The binder covered a surface of the bacterial alkylphosphonate utilization protein PhnA where lysine-rich loops met short strands. This surface combined exposed backbone, a patch of leucine and valine side chains, and a cluster of acidic residues.

Target sequence: MLRAFFYNGAHFPSQQDPIMSNTDDNDTRTVRDSNGNPLANGDSVQLIKDLKVKGTSVTLKRGTIAKNIRLTDDDEEIECNVEKVKGLVLKTAFLKKV

The binder was an antibody Fv, with heavy-chain (HC) and light-chain (LC) residues numbered sequentially along each chain. Residues without a chain label belong to the target.

Starting design: VH: EVQLVQSGAEVKKPGSSVKVSCKASGYTFISYAISWVRQAPGQGLEWMGVIILQLDLINYAQKFQGRVTITADESTSTAYMELSSLRSEDTAVYYCARLKLVESKHGWYWGQGTLVTVSS VL: NFMLTQPHSVSESPGKTVTISCTRSSGSIGDNDVQWYQQRPGSAPTTVIYEDSNRSSGVPDRFSGSIDSSSNSASLTISGLKTEDEADYYCQSYDESAGVFVFGGGTKLTVL

Predicted structure:
Amino acid sequence: MLRAFFYNGAHFPSQQDPIMSNTDDNDTRTVRDSNGNPLANGDSVQLIKDLKVKGTSVTLKRGTIAKNIRLTDDDEEIECNVEKVKGLVLKTAFLKKV
Amino acid sequence: EVQLVQSGAEVKKPGSSVKVSCKASGYTFISYAISWVRQAPGQGLEWMGVIILQLDLINYAQKFQGRVTITADESTSTAYMELSSLRSEDTAVYYCARLKLVESKHGWYWGQGTLVTVSS
Amino acid sequence: NFMLTQPHSVSESPGKTVTISCTRSSGSIGDNDVQWYQQRPGSAPTTVIYEDSNRSSGVPDRFSGSIDSSSNSASLTISGLKTEDEADYYCQSYDESAGVFVFGGGTKLTVL
């Protein structure tokens, strides 16, 4: 019986996918590492902190190198392969260009 | 925009199986994991398992080991959860949820849920 | 595996502050990130707090998350309570040694 009384506007936006924040802007956006250095497809980056791989017992250690990165539509993230993990999406705030 | 659209409600008899689908759109399917969670009427959230596409790895909650099978079809960007040997206590809403494997900008993104009713 | 224990229910008046606890039974609460979900009747859960203290987009700043190492717990604090905050709230973390995700039992928040 109580299902009929949802508050309009009371529902939190649950959709926090960064894709919406980057769509339809011009192509001049620059993806930058934690030090402000520009990143491009094919670059190599290094982790500046340990990152636990959720759902496993694996931790990607500070200093680990990810090669051949791919830029995404989100200028705060990149996609890469790190060790055995394929298609990992990483915050640029955790990375420095090497 | 990100969407996780699940298959419709099902009514099943004890002893049968159910396979719930979760079609993803608006993001790169293989770059995220998909978790399955169920919720019996009036009860809390109960984690069932995860498919970690980035590692070609599937982990199941021990309670469901042997009865649950989680799969994915990359060509259709669809994850599946199949629960076998159904009992009345398996009546629940079954959710899929997308998650990133490492510390990120976002928590879990949830599908709309699929009601599975197991009745004799 | 560890458990996350939440109070079954909490209640408070509009305009006041409520805190919902989430106590980890073994290992340190600080070892793994804690998420908080809001669920209204008939709806899917939605994320309000992720990674201990970060608010999801669109979540008012009167929602906050924190960690208390001394009590081995996480907390969701909602100030300036509104009737629209009435919902079930779940904490969640993961057990890295077992590779599993753990949900708290849930807390029904009533705004009276």

All structures and outcomes described here were computed, and none was measured in an experiment.

LC Asp33Trp, in CDR-L1, scored below the starting design. The aspartate had formed a salt bridge with target Lys54, whereas the tryptophan variant could not be placed reliably on the target. A bulky, neutral indole cannot balance the charge of a lysine, which probably contributed to the loss.

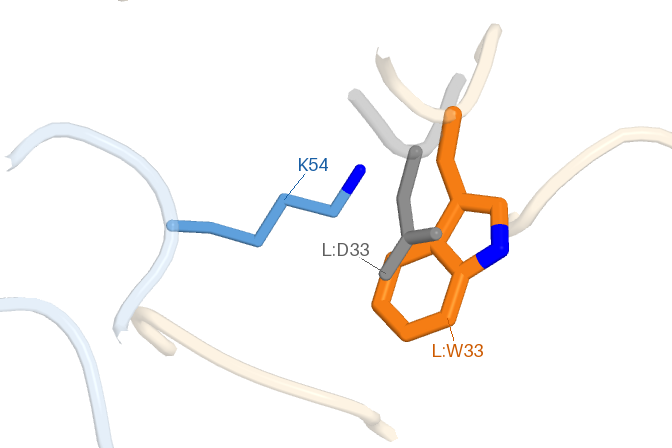
LC Asp33Trp beside target Lys54, with the old side chain in gray, the new one in orange and the target in blue. Here and below, any dashes link polar atoms that lie close in one sampled model; the text follows the consensus of the predictions, so the two can differ.

HC Leu101Ile and HC Lys105Pro in CDR-H3, combined with LC Glu96Asp in CDR-L3, left predicted binding about the same. Isoleucine kept the leucine's packing against Val53 and its backbone hydrogen bond with Lys54, and also reached Leu88. Aspartate preserved the salt bridge to Lys52, while proline gave up those to Asp74 and Glu76. As the binder shifted, LC Tyr94 took over from LC Phe101 at Gly55, and HC Ser104 lost its backbone hydrogen bond to Lys91. Gains and losses may have cancelled, and the variant was not carried forward.

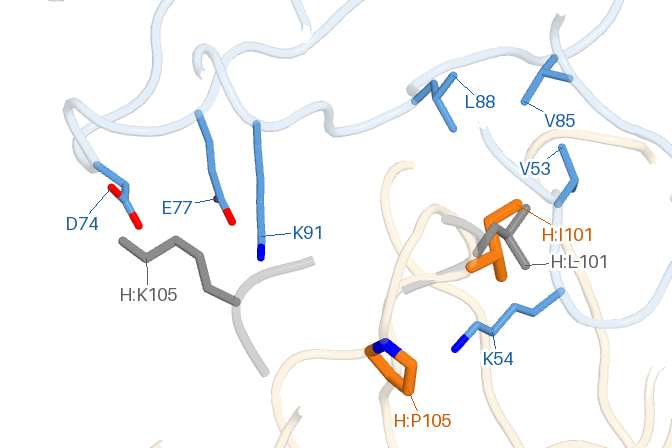
HC Leu101Ile and HC Lys105Pro with target Val53, Lys54, Asp74, Glu77 and Leu88.

Predicted binding was weaker with HC Val102Tyr, HC Lys105Trp and LC Ser57His together. The valine had nestled against Leu51, Val53 and Leu88, the lysine had paired with Asp74 and Glu76, and the CDR-L2 serine had no stable contact. No dependable model of the new complex emerged. Tyrosine may have been too large for the hydrophobic patch, although its effect was not isolated.

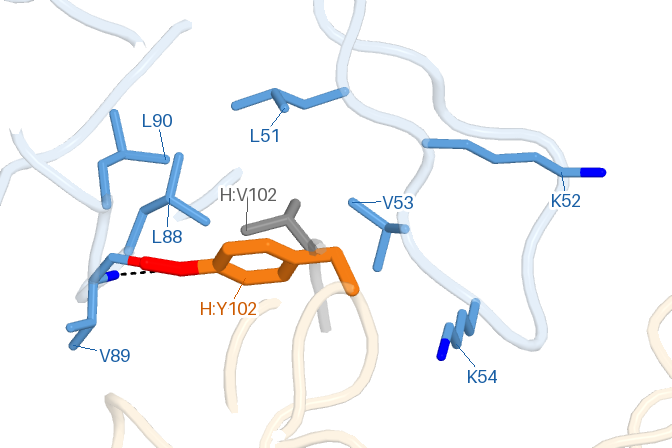
HC Val102Tyr among target residues including Leu51, Val53 and Leu88.

LC Ser56Gln, in CDR-L2, was predicted to be harmless but brought no gain. Neither serine nor glutamine made lasting contact with the target, consistent with a polar exchange outside the interface. The starting design was retained.

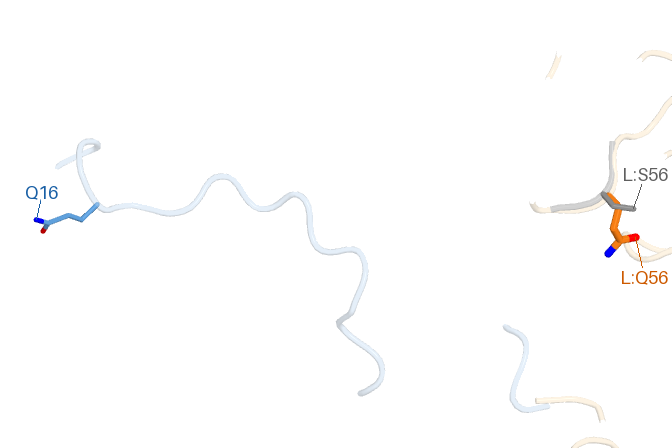
LC Ser56Gln with target Gln16.

The CDR-H3 mutation HC Leu101Arg weakened the modelled interaction. Leucine had rested against Val53 while its backbone bonded to that of Lys54; with arginine, the binding geometry became uncertain. A long, positive side chain was probably a poor match for a nonpolar spot flanked by lysines.

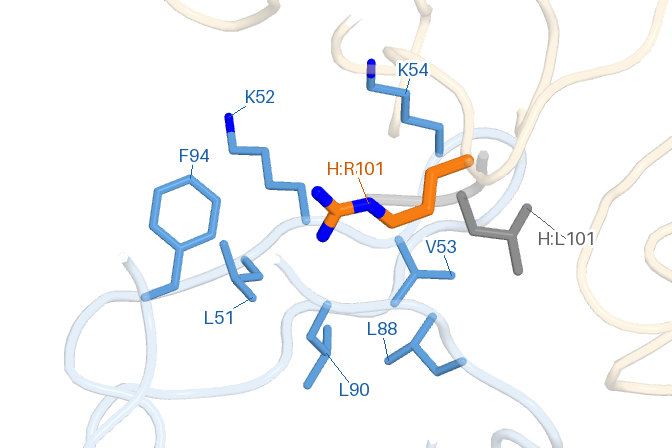
HC Leu101Arg, overlaid on the earlier design's pose, near target Lys52, Val53, Lys54 and Leu88.

LC Ser57Phe scored level with the starting design and was not kept. Where serine had no regular partner, the aromatic ring lay against Phe5, near the target's N terminus. This added contact outside the main site brought no evident benefit.

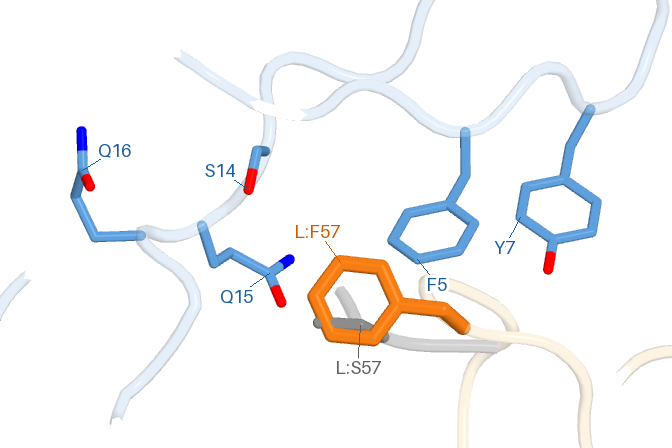
LC Ser57Phe with target Phe5, Tyr7, Ser14, Gln15 and Gln16.

HC Asn59Leu, in CDR-H2, produced a predicted loss. Asparagine had hydrogen-bonded to the backbone of Gly55, which the similarly sized but nonpolar leucine side chain cannot do. The variant had no well-defined placement, suggesting that the polar contact helped to seat the starting design.

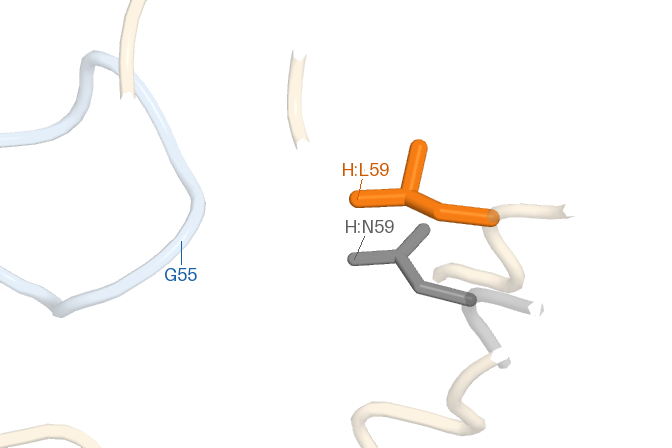
HC Asn59Leu beside target Gly55.

HC Gln54Ser, also in CDR-H2, scored above the starting design and became the best design so far. Serine retained both the packing and the backbone hydrogen bond with Lys86 and additionally touched Val85, although HC Leu101 lost contact with Val53. Because the hydrogen bond ran between main chains, it did not require glutamine, and a smaller side chain may have let the two loops fit more closely.

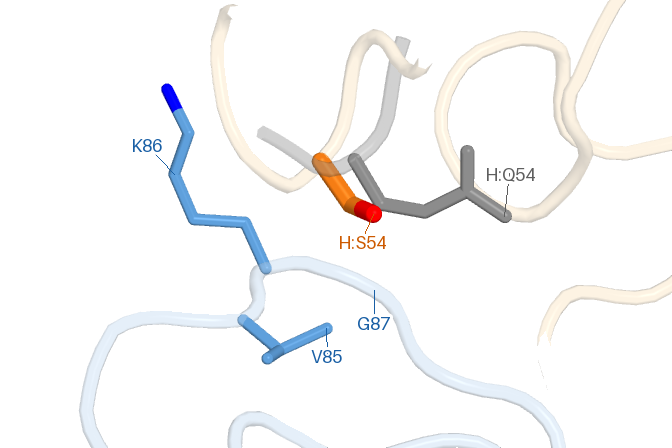
HC Gln54Ser with target Val85, Lys86 and Gly87.

On this new background, HC Ile30Thr, HC Glu103Arg and LC Gly99Phe made predicted binding much weaker. The CDR-H1 isoleucine had leaned on Lys86, the CDR-H3 glutamate had paired with Lys49 and packed against Phe94, and the CDR-L3 glycine had grazed Gly55 and Thr56. The mutated complex could not be modelled with confidence. Charge reversal next to Lys49 was a plausible cause, but so were reduced packing at Lys86 and crowding by the new phenylalanine.

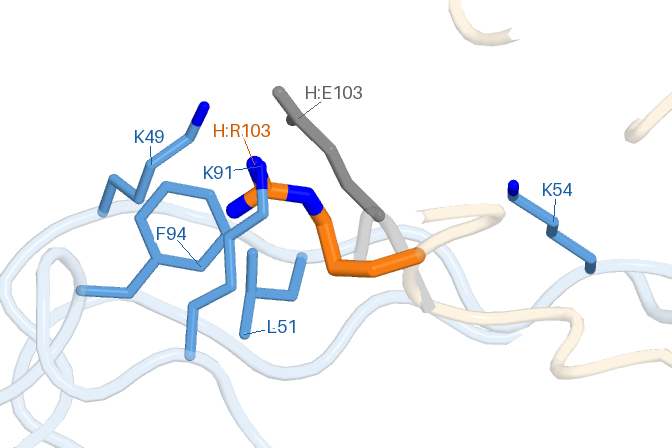
HC Glu103Arg, overlaid on the earlier design's pose, with target Lys49, Leu51, Lys54, Lys91 and Phe94.

HC Leu53Val, in CDR-H2, was predicted to be harmful. Leucine had made only glancing contact with Lys86, and the valine variant had no reliable bound arrangement. So marginal a contact did not explain the result, though a shorter, β-branched residue might have altered the shape of the loop.

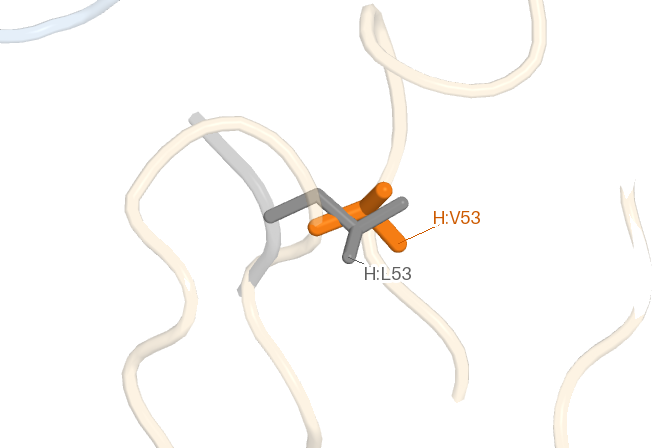
HC Leu53Val, overlaid on the earlier design's pose, with no target residue close enough to draw.

With HC Trp108Pro, near the end of CDR-H3, the modelled interaction became much stronger. Neither residue engaged the target steadily. The binder shifted, losing the contacts of HC Ile52 and HC Asn59 with Gly55 and the packing of LC Glu96 against Lys52, so direct contacts did not account for the gain. Proline restricts the backbone and may have favored a suitable loop conformation, or removing the indole may have let the loop settle. The mutation joined HC Gln54Ser in the best design so far.

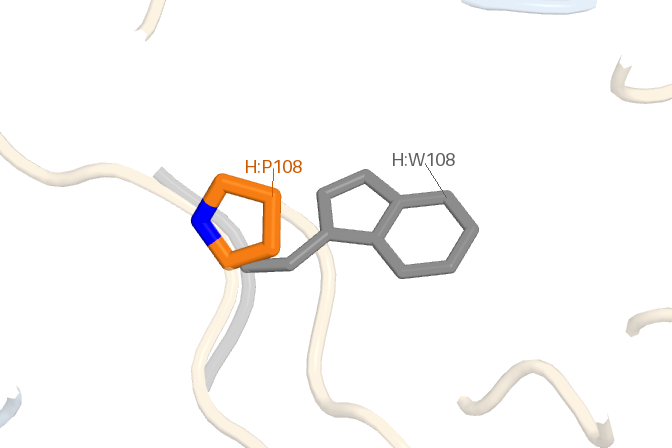
HC Trp108Pro, with the old binder overlaid on the new pose and no target residue within drawing range.

HC Leu101Gln scored below this double mutant. Glutamine kept the leucine's backbone hydrogen bond with Lys54 and its contact with Leu88, and it also reached Val53. In the shifted complex, the HC Ser104 backbone bonded to Lys91, but HC Val102 lost contact with Leu51. The cost of placing a polar amide among hydrophobic side chains may have outweighed the added contacts.

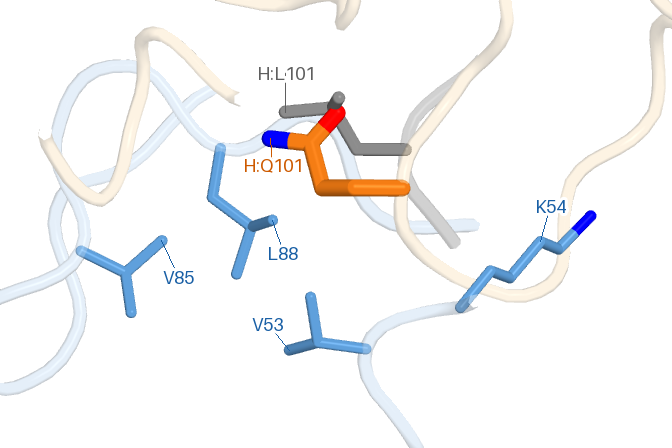
HC Leu101Gln with target Val53, Lys54, Val85 and Leu88.

At the same position, HC Leu101Phe caused a large predicted loss. Phenylalanine likewise preserved the Lys54 backbone bond and lay against Val53 and Leu88, and the binder again moved so that HC Ser104 bonded to Lys91. These contacts offered no clear explanation. Hydrophobicity alone appeared insufficient, and a flat, rigid ring may have fitted less well than a branched aliphatic chain.

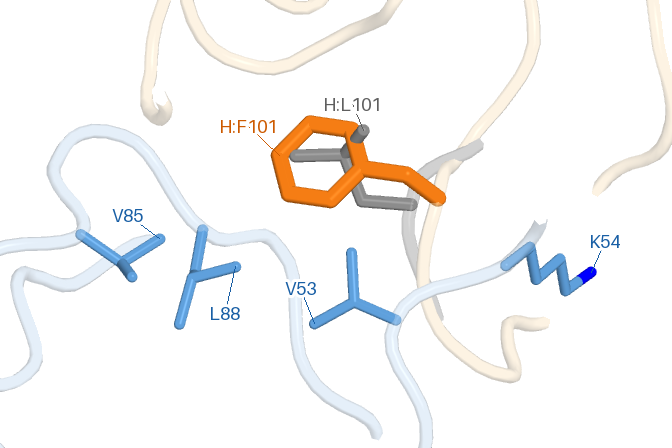
HC Leu101Phe near target Val53, Lys54, Val85 and Leu88, with the old binder overlaid on the new pose.

A variant carrying HC His106Leu, LC Ser56Thr and LC Gly99His scored far below the best design so far. In CDR-H3, leucine lost the histidine's light contact with Asp74 and Glu77, while the CDR-L2 threonine only brushed Gln15 and Gln16. Where glycine had skimmed Gly55, the new LC histidine pressed against Gly55, Thr56 and Ser57 and hydrogen-bonded to the Thr56 backbone. The binder adopted a different pose, so the added bulk may have displaced it, but no single mutation could be blamed.

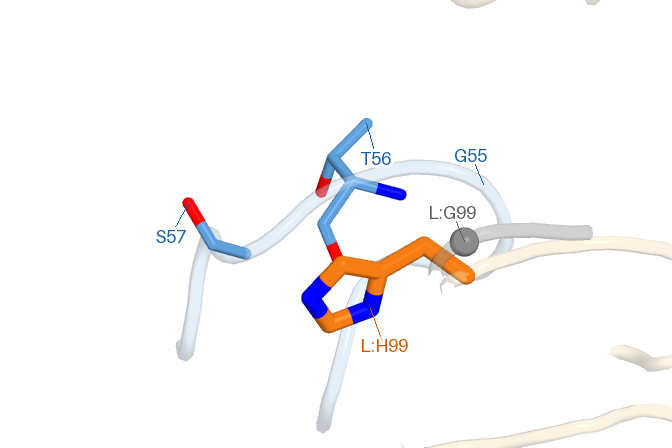
LC Gly99His near target Gly55, Thr56 and Ser57, with the old binder overlaid on the new pose.

HC Leu101Thr, together with LC Tyr94Asn and LC Val100Leu in CDR-L3, was predicted to be very harmful. Threonine held the backbone bond with Lys54 but no longer reached Leu88. Asparagine lost the tyrosine's packing against Lys54 and Gly55, and leucine lost the valine's faint contact with Gly55. The binder shifted, bringing HC Ile52 and LC Phe101 against Gly55 and HC Leu55 against Lys84. These additions apparently failed to make up for the nonpolar and aromatic packing that was removed.

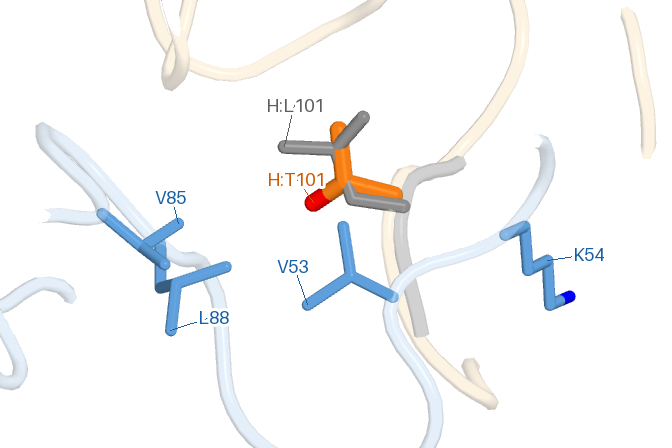
HC Leu101Thr with target Val53, Lys54, Val85 and Leu88.

The combination of HC Thr28Lys, HC Lys100Ser and LC Glu96Asp gave a large predicted gain, and all three entered the best design so far. In CDR-H1, lysine kept the threonine's packing against Glu79 and added a salt bridge to it. In CDR-H3, a lysine that had lain against target Lys54 became a serine that scarcely reached it, possibly relieving repulsion between like charges. The shorter LC aspartate kept the Lys52 salt bridge while gaining a hydrogen bond to the Gly55 backbone and contact with Thr56. With the accompanying shift, HC His106 packed against Glu77 and hydrogen-bonded to it. The credit could not be divided, and LC Glu96Asp had earlier appeared in a combination with no net effect.

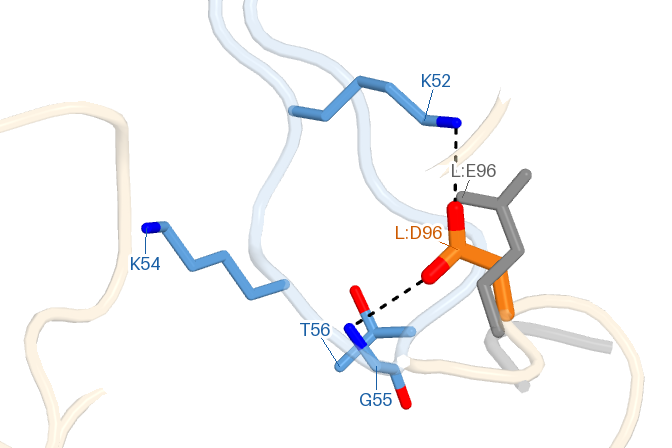
LC Glu96Asp with target Lys52, Lys54, Gly55 and Thr56.

The modelled interaction became much weaker when HC Ile52His was added in CDR-H2. Isoleucine had only brushed Thr56, and histidine found no steady partner. The binder moved, however, and lost the backbone bond between HC Ser54 and Lys86, along with the packing of HC Leu101 against Leu88 and HC Val102 against Leu51. The isoleucine may therefore have served mainly to support the loops that made those contacts.

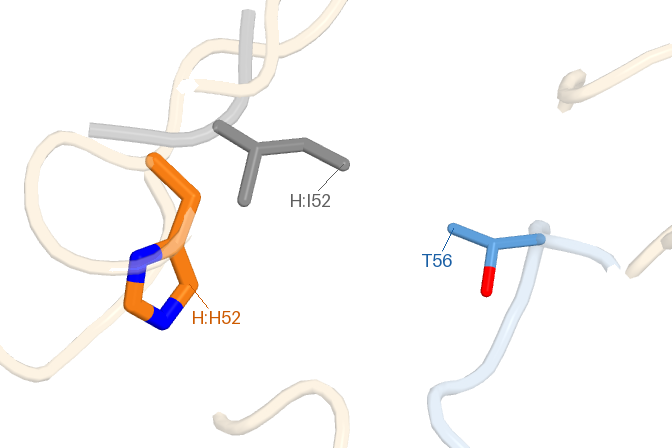
HC Ile52His beside target Thr56.

HC Lys105Asn, in CDR-H3, made no appreciable difference to predicted binding and was not adopted. Lysine had formed salt bridges with Asp74 and Glu76 and lain against Asp74 and Glu77. Asparagine instead hydrogen-bonded to Glu76 and Lys91 and packed against the latter. Neutral polar contacts seemed able to replace charge pairs at this part of the site.

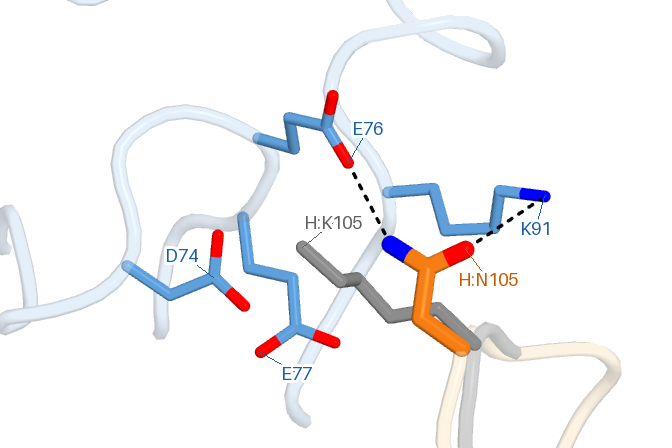
HC Lys105Asn with target Asp74, Glu76, Glu77 and Lys91.

The best design overall carried HC Thr28Lys, HC Gln54Ser, HC Lys100Ser, HC Trp108Pro and LC Glu96Asp. It scored far above the starting design, and its interface was predicted with confidence.

Final design: VH: EVQLVQSGAEVKKPGSSVKVSCKASGYKFISYAISWVRQAPGQGLEWMGVIILSLDLINYAQKFQGRVTITADESTSTAYMELSSLRSEDTAVYYCARLSLVESKHGPYWGQGTLVTVSS VL: NFMLTQPHSVSESPGKTVTISCTRSSGSIGDNDVQWYQQRPGSAPTTVIYEDSNRSSGVPDRFSGSIDSSSNSASLTISGLKTEDEADYYCQSYDDSAGVFVFGGGTKLTVL

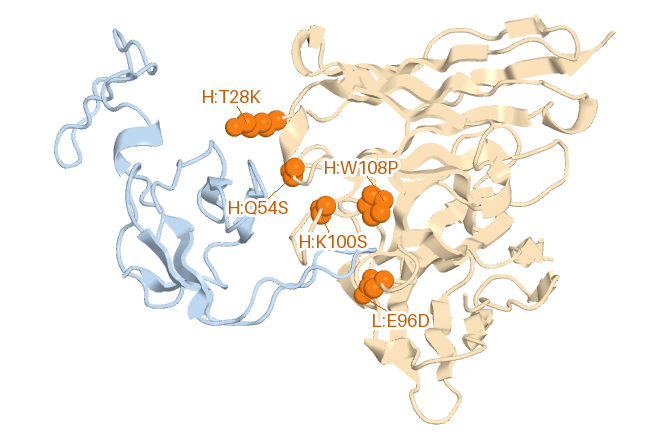
The whole final complex, with the target in pale blue, the binder in pale orange and the side chains that differ from the start as orange spheres.

Taken together, the predictions favored a binder that met the target's Leu51, Val53 and Leu88 patch with branched aliphatic side chains, supplied by HC Leu101 and HC Val102. At HC position 101, isoleucine was tolerated within a combination, whereas arginine, glutamine and phenylalanine each scored below leucine. Backbone hydrogen bonds flanked this patch, from HC Leu101 to Lys54 and from HC Ser54 to Lys86, where serine was preferred to glutamine. HC Leu55 against Lys84 and Val85, and LC Tyr94 against Lys54 and Gly55, extended the packing.

Around that center, the predictions favored complementary charge. HC Glu103 faced Lys49, LC Asp96 faced Lys52, and LC Asp33 and LC Glu51 faced Lys54, with a small neutral residue nearby at HC position 100. The acidic cluster was met by HC Lys28 at Glu79, HC His106 at Glu77, and either lysine or asparagine at HC position 105. Several of these preferences rested only on modelled contacts or combined mutations.

Residues with little direct contact also mattered: the models preferred HC Pro108, HC Ile52 and HC Leu53, while single mutations at LC positions 56 and 57 made little difference. They argued against removing the acid at LC position 33 and against polar or aromatic residues at HC position 101. Less certainly, they disfavored a positive charge opposite Lys49 and bulky replacements for HC Val102 or LC Gly99.